# Nanobody variants against CutA

The starting design was a nanobody (VHH) modelled against the divalent-cation tolerance protein CutA, with all three CDRs gathered around one loop of the target. Nothing here was measured at the bench: both the structures and the effects on binding were computed. Residues are numbered sequentially along each chain, not by an antibody scheme.

Target sequence: MYSVALITCPNSTVAETIADTLVNRKLAACVNIIPSIKSVYVWEGKVEKSDELLLMAKTQSKLVPSLTEVVKEIHPYECPEIISLNIEGGYPPYLKWIMDSTS

Starting nanobody: EVQLVESGGGLVQAGGSLRLFCAASGFTSSLYLTAWLRQAPGKRREWVAMIIRSGVPFYADSVKDRFTISRDNAKNTVSLQMNSLKPEDTAIYFCAASYEGSFPPRLHYAHWGQGTQVTVSS

Predicted structure:
Amino acid sequence: MYSVALITCPNSTVAETIADTLVNRKLAACVNIIPSIKSVYVWEGKVEKSDELLLMAKTQSKLVPSLTEVVKEIHPYECPEIISLNIEGGYPPYLKWIMDSTS
Amino acid sequence: EVQLVESGGGLVQAGGSLRLFCAASGFTSSLYLTAWLRQAPGKRREWVAMIIRSGVPFYADSVKDRFTISRDNAKNTVSLQMNSLKPEDTAIYFCAASYEGSFPPRLHYAHWGQGTQVTVSS
């Protein structure tokens, strides 16, 4: 089983550090860095908007807990967004490459 | 109440070095991260460096490899070693910190120092 982990970051330096760490430790096969997102949320009774980056990390579903622990250690947010979606299917050689790159 | 006090600013020639200090007092065990930001005349305040509770540092691209942020837990201080200074590093440097346990889903600087002036002459 394979998953995409979604991680938000405050700037490109954090995003690149996390992406490099996940790939170098074989916790993700590939990390896409989406350079511009706008996050809208309520904080302390007010609607706030922030500019952020979004990471999409392709990995094995079984590695998501380990990936989460590593990201928590280096992420500057106390409560970082780290959520995952199942990959229900895909191009089989690419899925095999995810397995091979995270083994 | 957490209070932050910066020191170490001054006048230095290009190529020189300075070390800034941020001393924290009050509920310092509640701090999650400490950061340095700077504001040059006529410009927006910009992030320079930060260090999180685990000790991991981050740097803006403009200062990477020239500046080093570090933390001394025994003294409740965070420092910024600034080497190879350039005139464009001239700014008021602010120390800022966020609390642990407030759980903001973003960088949220709850406390700010008064700032310390760094001037780099050519």
């Amino acid at each position: 089983m394979y998953s995409v982990a979604l991680i938000t970051c405050p700037n490109s330096t954090v995003a690149e550090t996390i992406a490099d760490t996940l790939v170098n430790r074989k916790l993700a096969a590939c990390v896409n860095i989406i350079p511009s997102i706008k996050s809208v949320y309520v904080w302390e009774g007010k609607v706030e908007k922030s500019d952020e980056l979004l990471l999409m990390a392709k990995t094995q579903s079984k590695l998501v807990p380990s990936l989460t622990e590593v990201v928590k250690e280096i992420h500057p947010y106390e409560c970082p967004e780290i959520i995952s979606l199942n990959i229900e299917g895909g191009y089989p050689p690419y899925l095999k490459w995810i397995m091979d790159s995270t083994s | 109440e957490v209070q932050l006090v910066e020191s170490g600013g001054g006048l230095v020639q290009a190529g020189g070095s300075l070390r800034l200090f941020c001393a924290a007092s009050g509920f310092t065990s509640s701090l999650y991260l400490t950061a340095w930001l700077r504001q040059a005349p006529g410009k927006r305040r910009e992030w320079v460096a930060m260090i999180i509770r685990s000790g991991v540092p981050f740097y803006a691209d403009s200062v990477k490899d020239r500046f080093t942020i570090s933390r001394d837990n025994a003294k409740n201080t965070v420092s910024l070693q600034m080497n190879s200074l350039k005139p464009e590093d001239t700014a008021i440097y602010f120390c800022a910190a966020s609390y642990e346990g407030s759980f903001p889903p973003r960088l949220h600087y709850a406390h700010w120092g008064q700032g310390t002036q760094v001037t780099v002459s050519s």

The target loop from H75 to C79 formed the centre of the site. In CDR1, Y32 hydrogen-bonded to the backbone of target H75 and Y77 and lay against P76, Y77 and E78. CDR2 covered target I74 and P76 with M50, I52, V56 and F58, the last also resting on the target helix bearing T13, V14 and T17. CDR3 held target E78 through backbone hydrogen bonds and reached across to the target's strand residues Y41, W43 and E52.

1. The L33→Y + Y99→K variant was predicted to bind less avidly than the running best, which remained the starting design. L33 in CDR1 had rested against target P76, while Y99 in CDR3 only grazed target E78. The variant could not be placed reliably on CutA, so its contacts were unknown. Tyrosine may have been too bulky beside P76, but its effect could not be separated from that of the lysine.

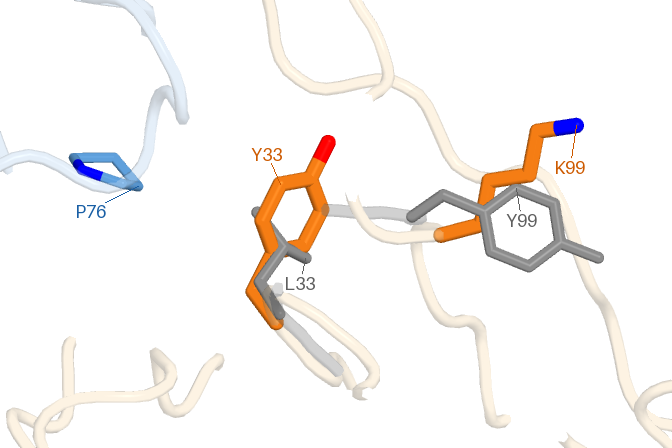
L33→Y + Y99→K near target P76, with old side chains in gray, new ones in orange and target residues in blue. Here and below, any dashes link polar atoms that lie close in one sampled model; only those that persist from model to model count as bonds in the text.

2. With F58→W + G101→A, the complex was expected to be far less stable, and both mutations were dropped. F58 in CDR2 had bridged target T13, V14, T17 and P76, and the backbone of G101 in CDR3 had hydrogen-bonded to target E78. No dependable binding arrangement emerged. The larger ring might have crowded the helix, or the added methyl might have disturbed a turn suited to glycine.

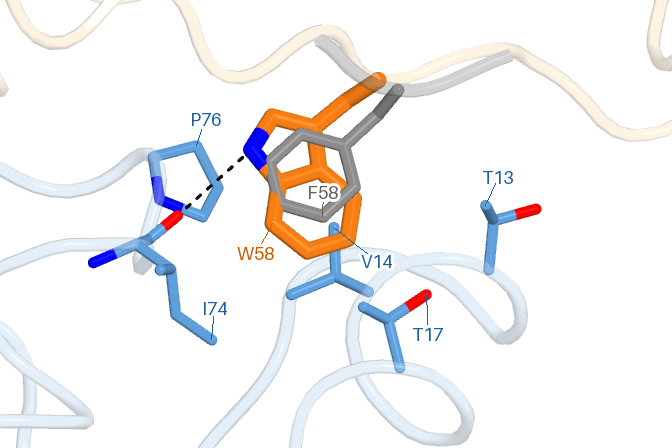
F58→W beside target T13, V14, T17, I74 and P76.

3. For I52→F + S102→M, predicted affinity was far lower than for the running best. The binder's I52, in CDR2, had fitted against target I74 and P76, whereas S102 in CDR3 scarcely reached target E78. The variant's position on the target was uncertain. A rigid ring in the space of the isoleucine was a plausible cause, although neither mutation was tried alone.

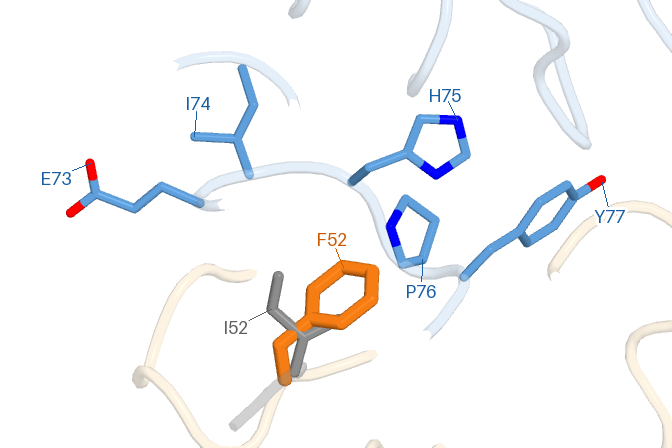
I52→F, overlaid on the earlier design's pose, with target residues E73 to Y77.

4. R106→H was predicted to come out ahead of the running best, and it was carried forward. In CDR3, the arginine had lain against target Y41, E52 and Y77 and formed a salt bridge with E52. Histidine kept the Y41 contact and made a hydrogen bond to E52 instead. The contacts alone did not explain the gain; perhaps a compact polar ring served this site with less flexibility to give up.

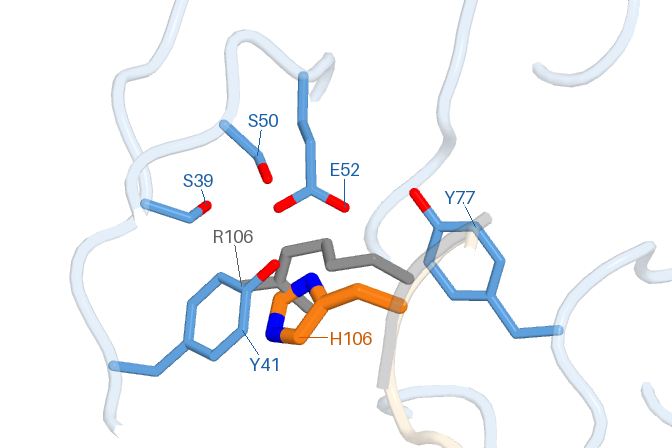
R106→H among target S39, Y41, S50, E52 and Y77.

5. Binding was modelled for F58→Y + L107→D, which hurt it badly. Y58 kept the helix contacts and added a hydrogen bond to the backbone of target I74. In CDR3, L107 had leaned on target P10 and Y77; aspartate retained P10 but exchanged packing on Y77 for a backbone hydrogen bond. Elsewhere, binder Y32 lost its bonds to target H75 and Y77 and its contact with P76, which may have outweighed the new bonds.

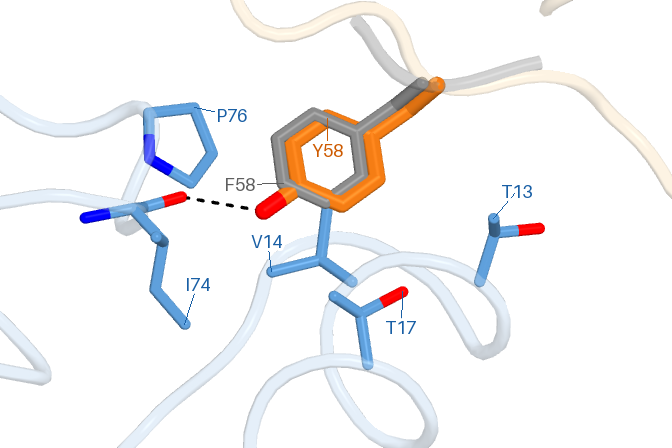
F58→Y beside target T13, V14, T17, I74 and P76.

6. The P105→Y variant was expected to bind less avidly than the running best. This CDR3 proline had sat against target W43, whereas tyrosine met target C79. Binder F103 shifted onto target Y41 and W43 and away from E78, and the backbones of S102 and F103 lost their bonds to E78, though binder E100 now touched it. The proline probably helped to shape the loop as well as covering the tryptophan.

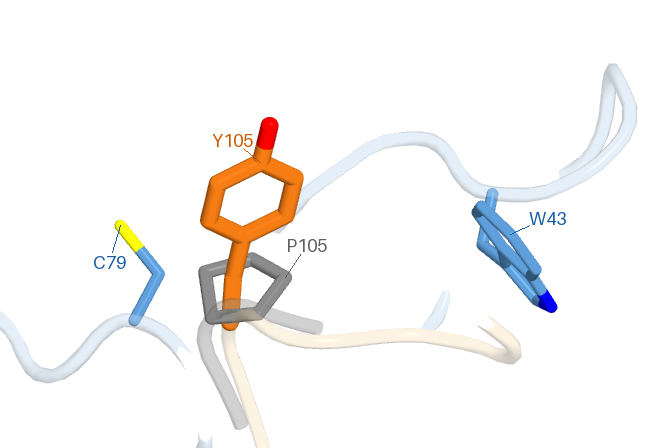
P105→Y with target W43 and C79.

7. Once the binder acquired L33→I + F103→V, the computed complex was much less stable. L33 had by then only brushed target P76, but F103 in CDR3 had covered target E78 and C79 and bonded to E78 through its backbone. The variant found no convincing placement. The richer contacts of F103 made its replacement the likelier cause, though this pair could not establish that.

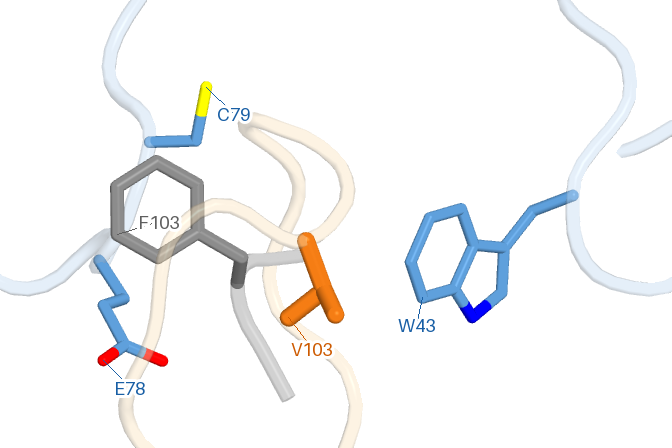
F103→V, overlaid on the earlier design's pose, with target W43, E78 and C79.

8. For P57→T + L107→E, predicted affinity was higher, and both mutations joined H106 in the running best. Position 57 in CDR2 made no lasting contact with CutA as either residue. E107 still lay against target Y77 but lacked the leucine's contact with P10 in this model, so the contacts offered no clear explanation. Glutamate, longer than aspartate, may have supplied some packing while holding its charge clear, or threonine may have relaxed CDR2.

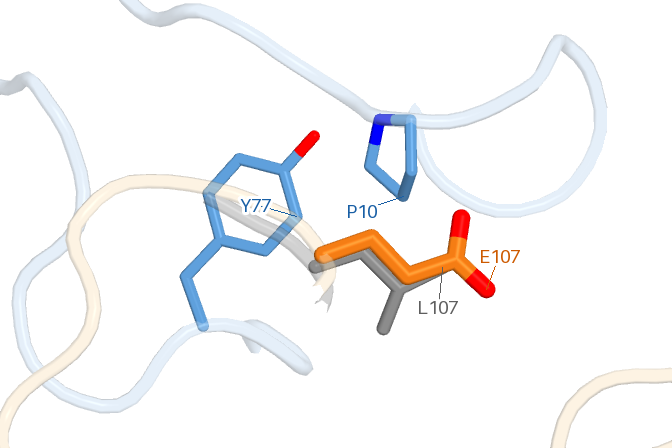
L107→E next to target P10 and Y77.

9. F103→S was predicted to fall behind the running best. Serine gave up the packing against target E78 and C79 and the backbone bond to E78, and merely skimmed target W43. Nearby CDR3 residues gained contacts, but binder Y32 lost its bond to target H75, V56 left target I74 and F58 left target P76. Removing the large side chain appeared to change how the whole nanobody sat.

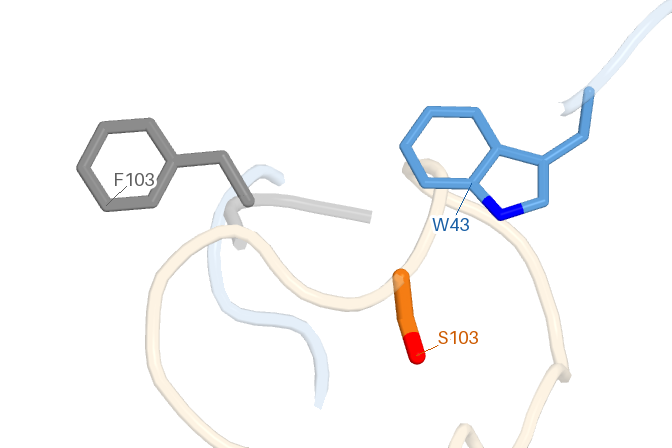
F103→S near target W43, with the old binder overlaid on the new pose.

10. Modelling I52→Y + H106→W indicated a large loss of binding. Binder I52 had covered target I74 and P76, while H106 had touched target Y41 and Y77 and hydrogen-bonded to the target's E52. There was no trustworthy pose from which to read new contacts. Each mutation enlarged a residue already in contact with CutA, so crowding at either site was a reasonable guess.

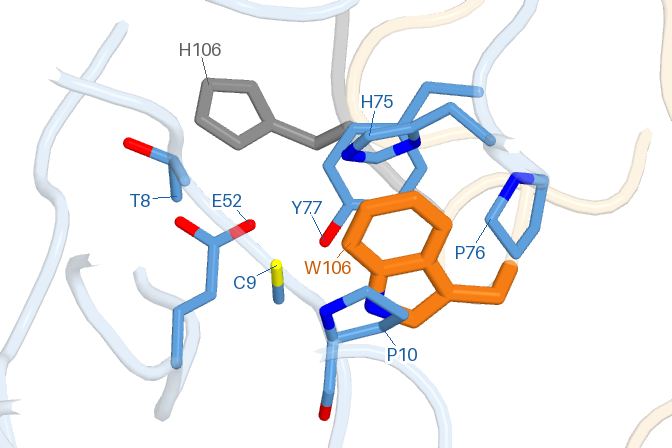
H106→W, overlaid on the earlier design's pose, with target residues including P10, E52 and Y77.

11. The Y99→F + G101→V variant was predicted to bind far less avidly than the running best. Y99 had made only glancing contact with target E78, to which the G101 backbone was hydrogen-bonded. How the variant would sit remained unresolved. Losing a peripheral hydroxyl seemed milder than putting a branched residue in place of glycine. The earlier alanine variant fitted that reading, but it too had carried a second mutation.

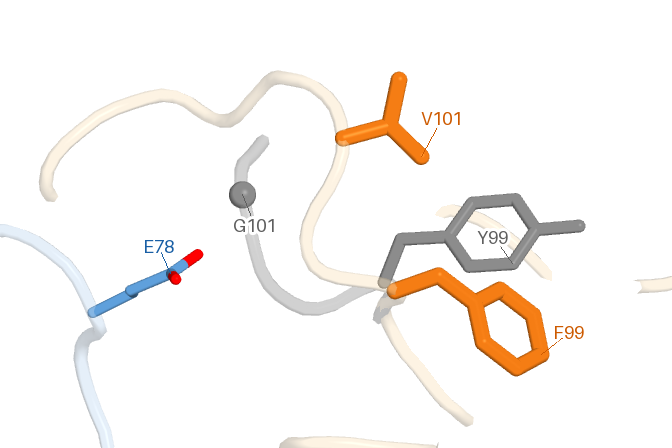
Y99→F + G101→V, overlaid on the earlier design's pose, beside target E78.

12. With Y32→L + P105→F, the complex was expected to be much less stable. Leucine retained only the contact with target E78, losing the tyrosine's hydrogen bonds and its packing against P76 and Y77. F105 moved from target W43 to C79, as Y105 had. Binder F103 again shifted to target Y41 and W43 and lost its bond to E78, although P104 gained one. CDR2 also lost contacts, suggesting disruption on both sides of the target loop.

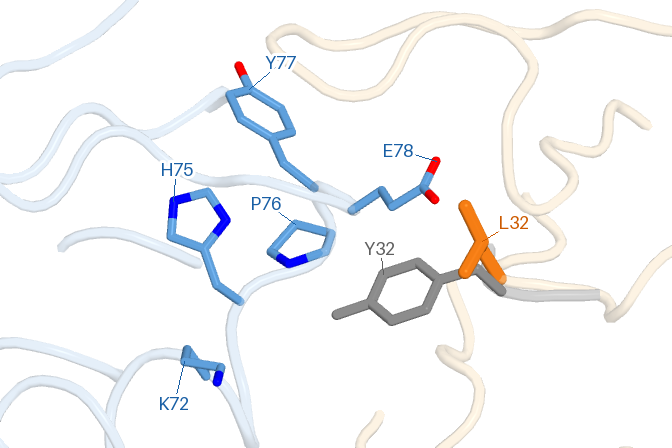
Y32→L with target K72 and H75 to E78.

13. For F103→V alone, predicted affinity was far lower than for the running best. Valine hardly reached target W43 and E78, and lost both the C79 contact and the backbone bond to E78. As with serine, binder Y32, V56 and F58 lost contacts while other CDR3 residues gained some. Hydrophobicity alone was apparently insufficient: valine may have been too short, and its branching near the backbone might explain why it fared worse than serine.

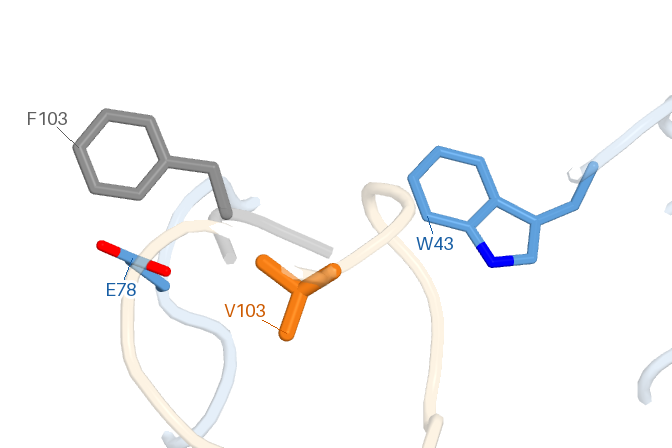
F103→V near target W43 and E78, with the old binder overlaid on the new pose.

14. L33→V + Y99→P was predicted to come out ahead, and this variant became the running best. Before and after, position 33 only brushed target P76 and position 99 only brushed target E78, so direct contacts did not account for the gain. Proline may have steadied CDR3 in a suitable shape, or valine may have fitted better within the nanobody. Neither could be credited separately.

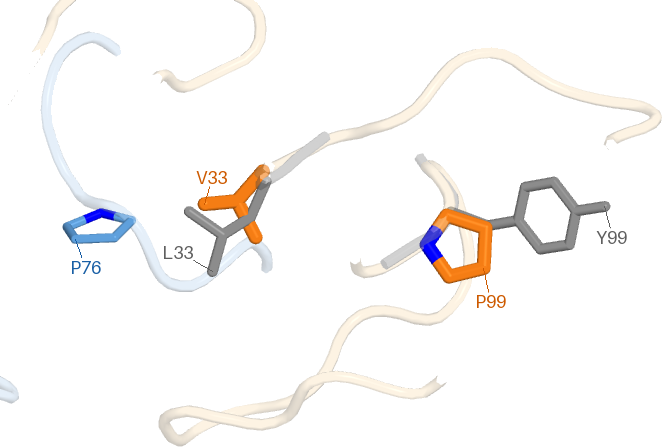
L33→V + Y99→P near target P76.

15. Binding was computed for F58→Y + H106→P, which weakened it greatly. Y58 kept the helix contacts, touched target P76 and again bonded to the I74 backbone. P106 stayed against target Y41, E52 and Y77 but traded the E52 hydrogen bond for backbone bonds to Y41 and S50. Despite gains elsewhere, binder S102 and F103 lost their bonds to target E78, and P104 left target W43. A further proline may have distorted CDR3, although Y58 could also have contributed.

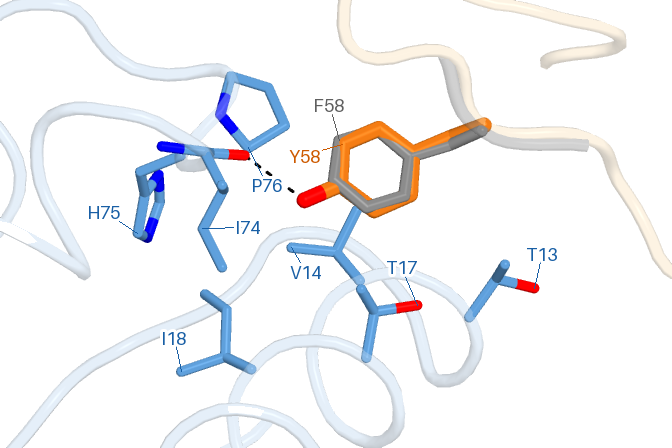
F58→Y with target T13, V14, T17, I18 and I74 to P76.

16. The Y32→K + S54→N variant was expected to bind much less avidly than the running best. Lysine preserved the packing along target P76 to E78 and the bond to the H75 backbone, but not the bond to Y77. In CDR2, N54 bonded to the backbone of target E73 just as serine had. Binder G101 and S102 lost their bonds to target E78, and V56 left target I74. These scattered losses probably outweighed a new backbone bond from binder E107 to target Y77.

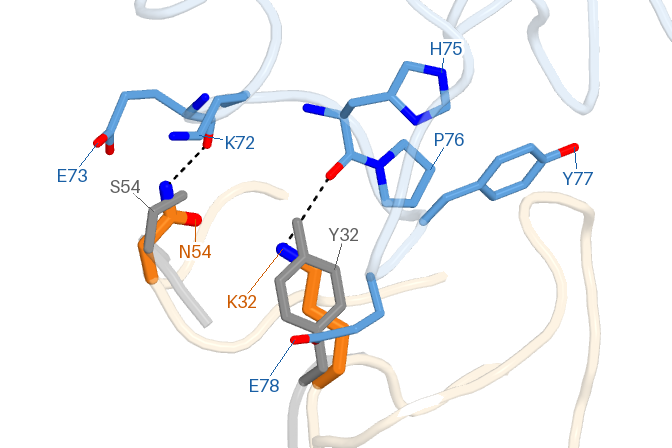
Y32→K + S54→N with target K72, E73 and H75 to E78.

17. With F103→M, the modelled complex was about as stable as before, and the running best kept its phenylalanine. Methionine reproduced both the packing against target E78 and C79 and the backbone bond to E78. Set beside serine and valine, this suggested that the position needed a long, nonpolar side chain, which did not have to be aromatic.

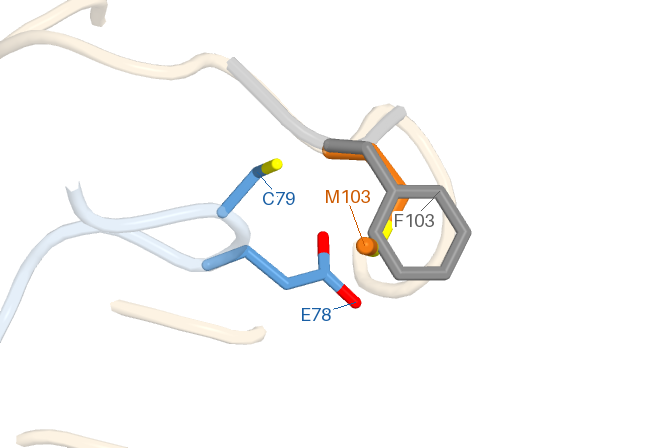
F103→M against target E78 and C79.

18. For Y32→L + E100→D, predicted affinity was far lower, and the running best stood. Leucine lacked the hydroxyl that let Y32 bond to the backbone of target H75 and Y77. E100 in CDR3 had sat near the like-charged target E78, and aspartate retained that negative charge. The variant could not be positioned with confidence. Loss of the tyrosine was the likelier cause, in keeping with the other paired mutations at position 32.

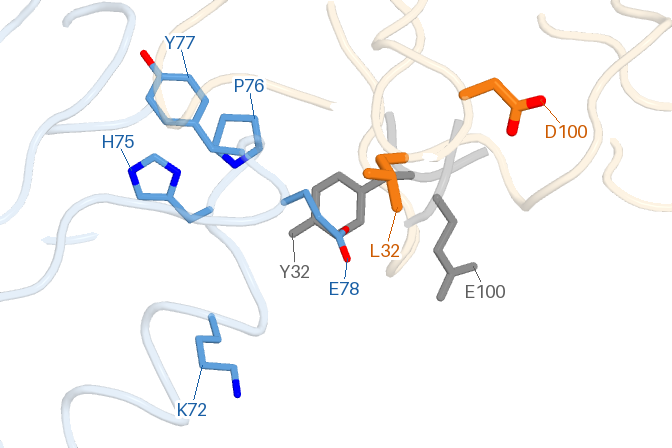
Y32→L + E100→D with target K72 and H75 to E78.

The best design overall was variant 14, which carried L33→V + P57→T + Y99→P + R106→H + L107→E. It was predicted to bind far better than the starting design, and its interface was modelled with confidence.

Final nanobody: EVQLVESGGGLVQAGGSLRLFCAASGFTSSLYVTAWLRQAPGKRREWVAMIIRSGVTFYADSVKDRFTISRDNAKNTVSLQMNSLKPEDTAIYFCAASPEGSFPPHEHYAHWGQGTQVTVSS

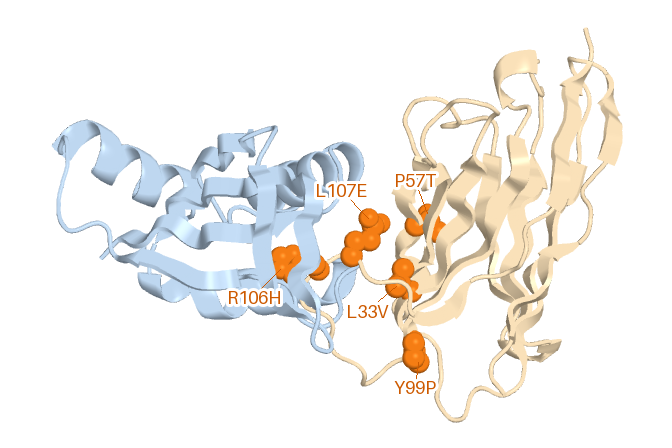
The whole final complex, with CutA in pale blue, the nanobody in pale orange and side chains that differ from the start as orange spheres.

The predictions favored a binder that held CutA's H75 to C79 loop from several sides. Tyrosine at binder position 32 supplied both a ring for packing and a hydroxyl for the target backbone. Nonpolar M50, I52 and V56 covered target I74 and P76, with F58 on the neighbouring helix. In CDR3, the preferred arrangement had glycine at 101, backbone bonds from 101 to 103 to target E78, phenylalanine or methionine at 103, and prolines at 104 and 105 against target W43. Histidine was favored over arginine at 106, facing target Y41 and E52. V33 with P99, and T57 with E107, were supported only as pairs.

The clearest things to avoid were a short side chain at 103 and an aromatic ring at 105. Replacing Y32 or G101 and enlarging I52 or F58 were also disfavored, though always alongside another mutation. New hydrogen bonds did not rescue predicted binding when the existing ones to the target loop were lost.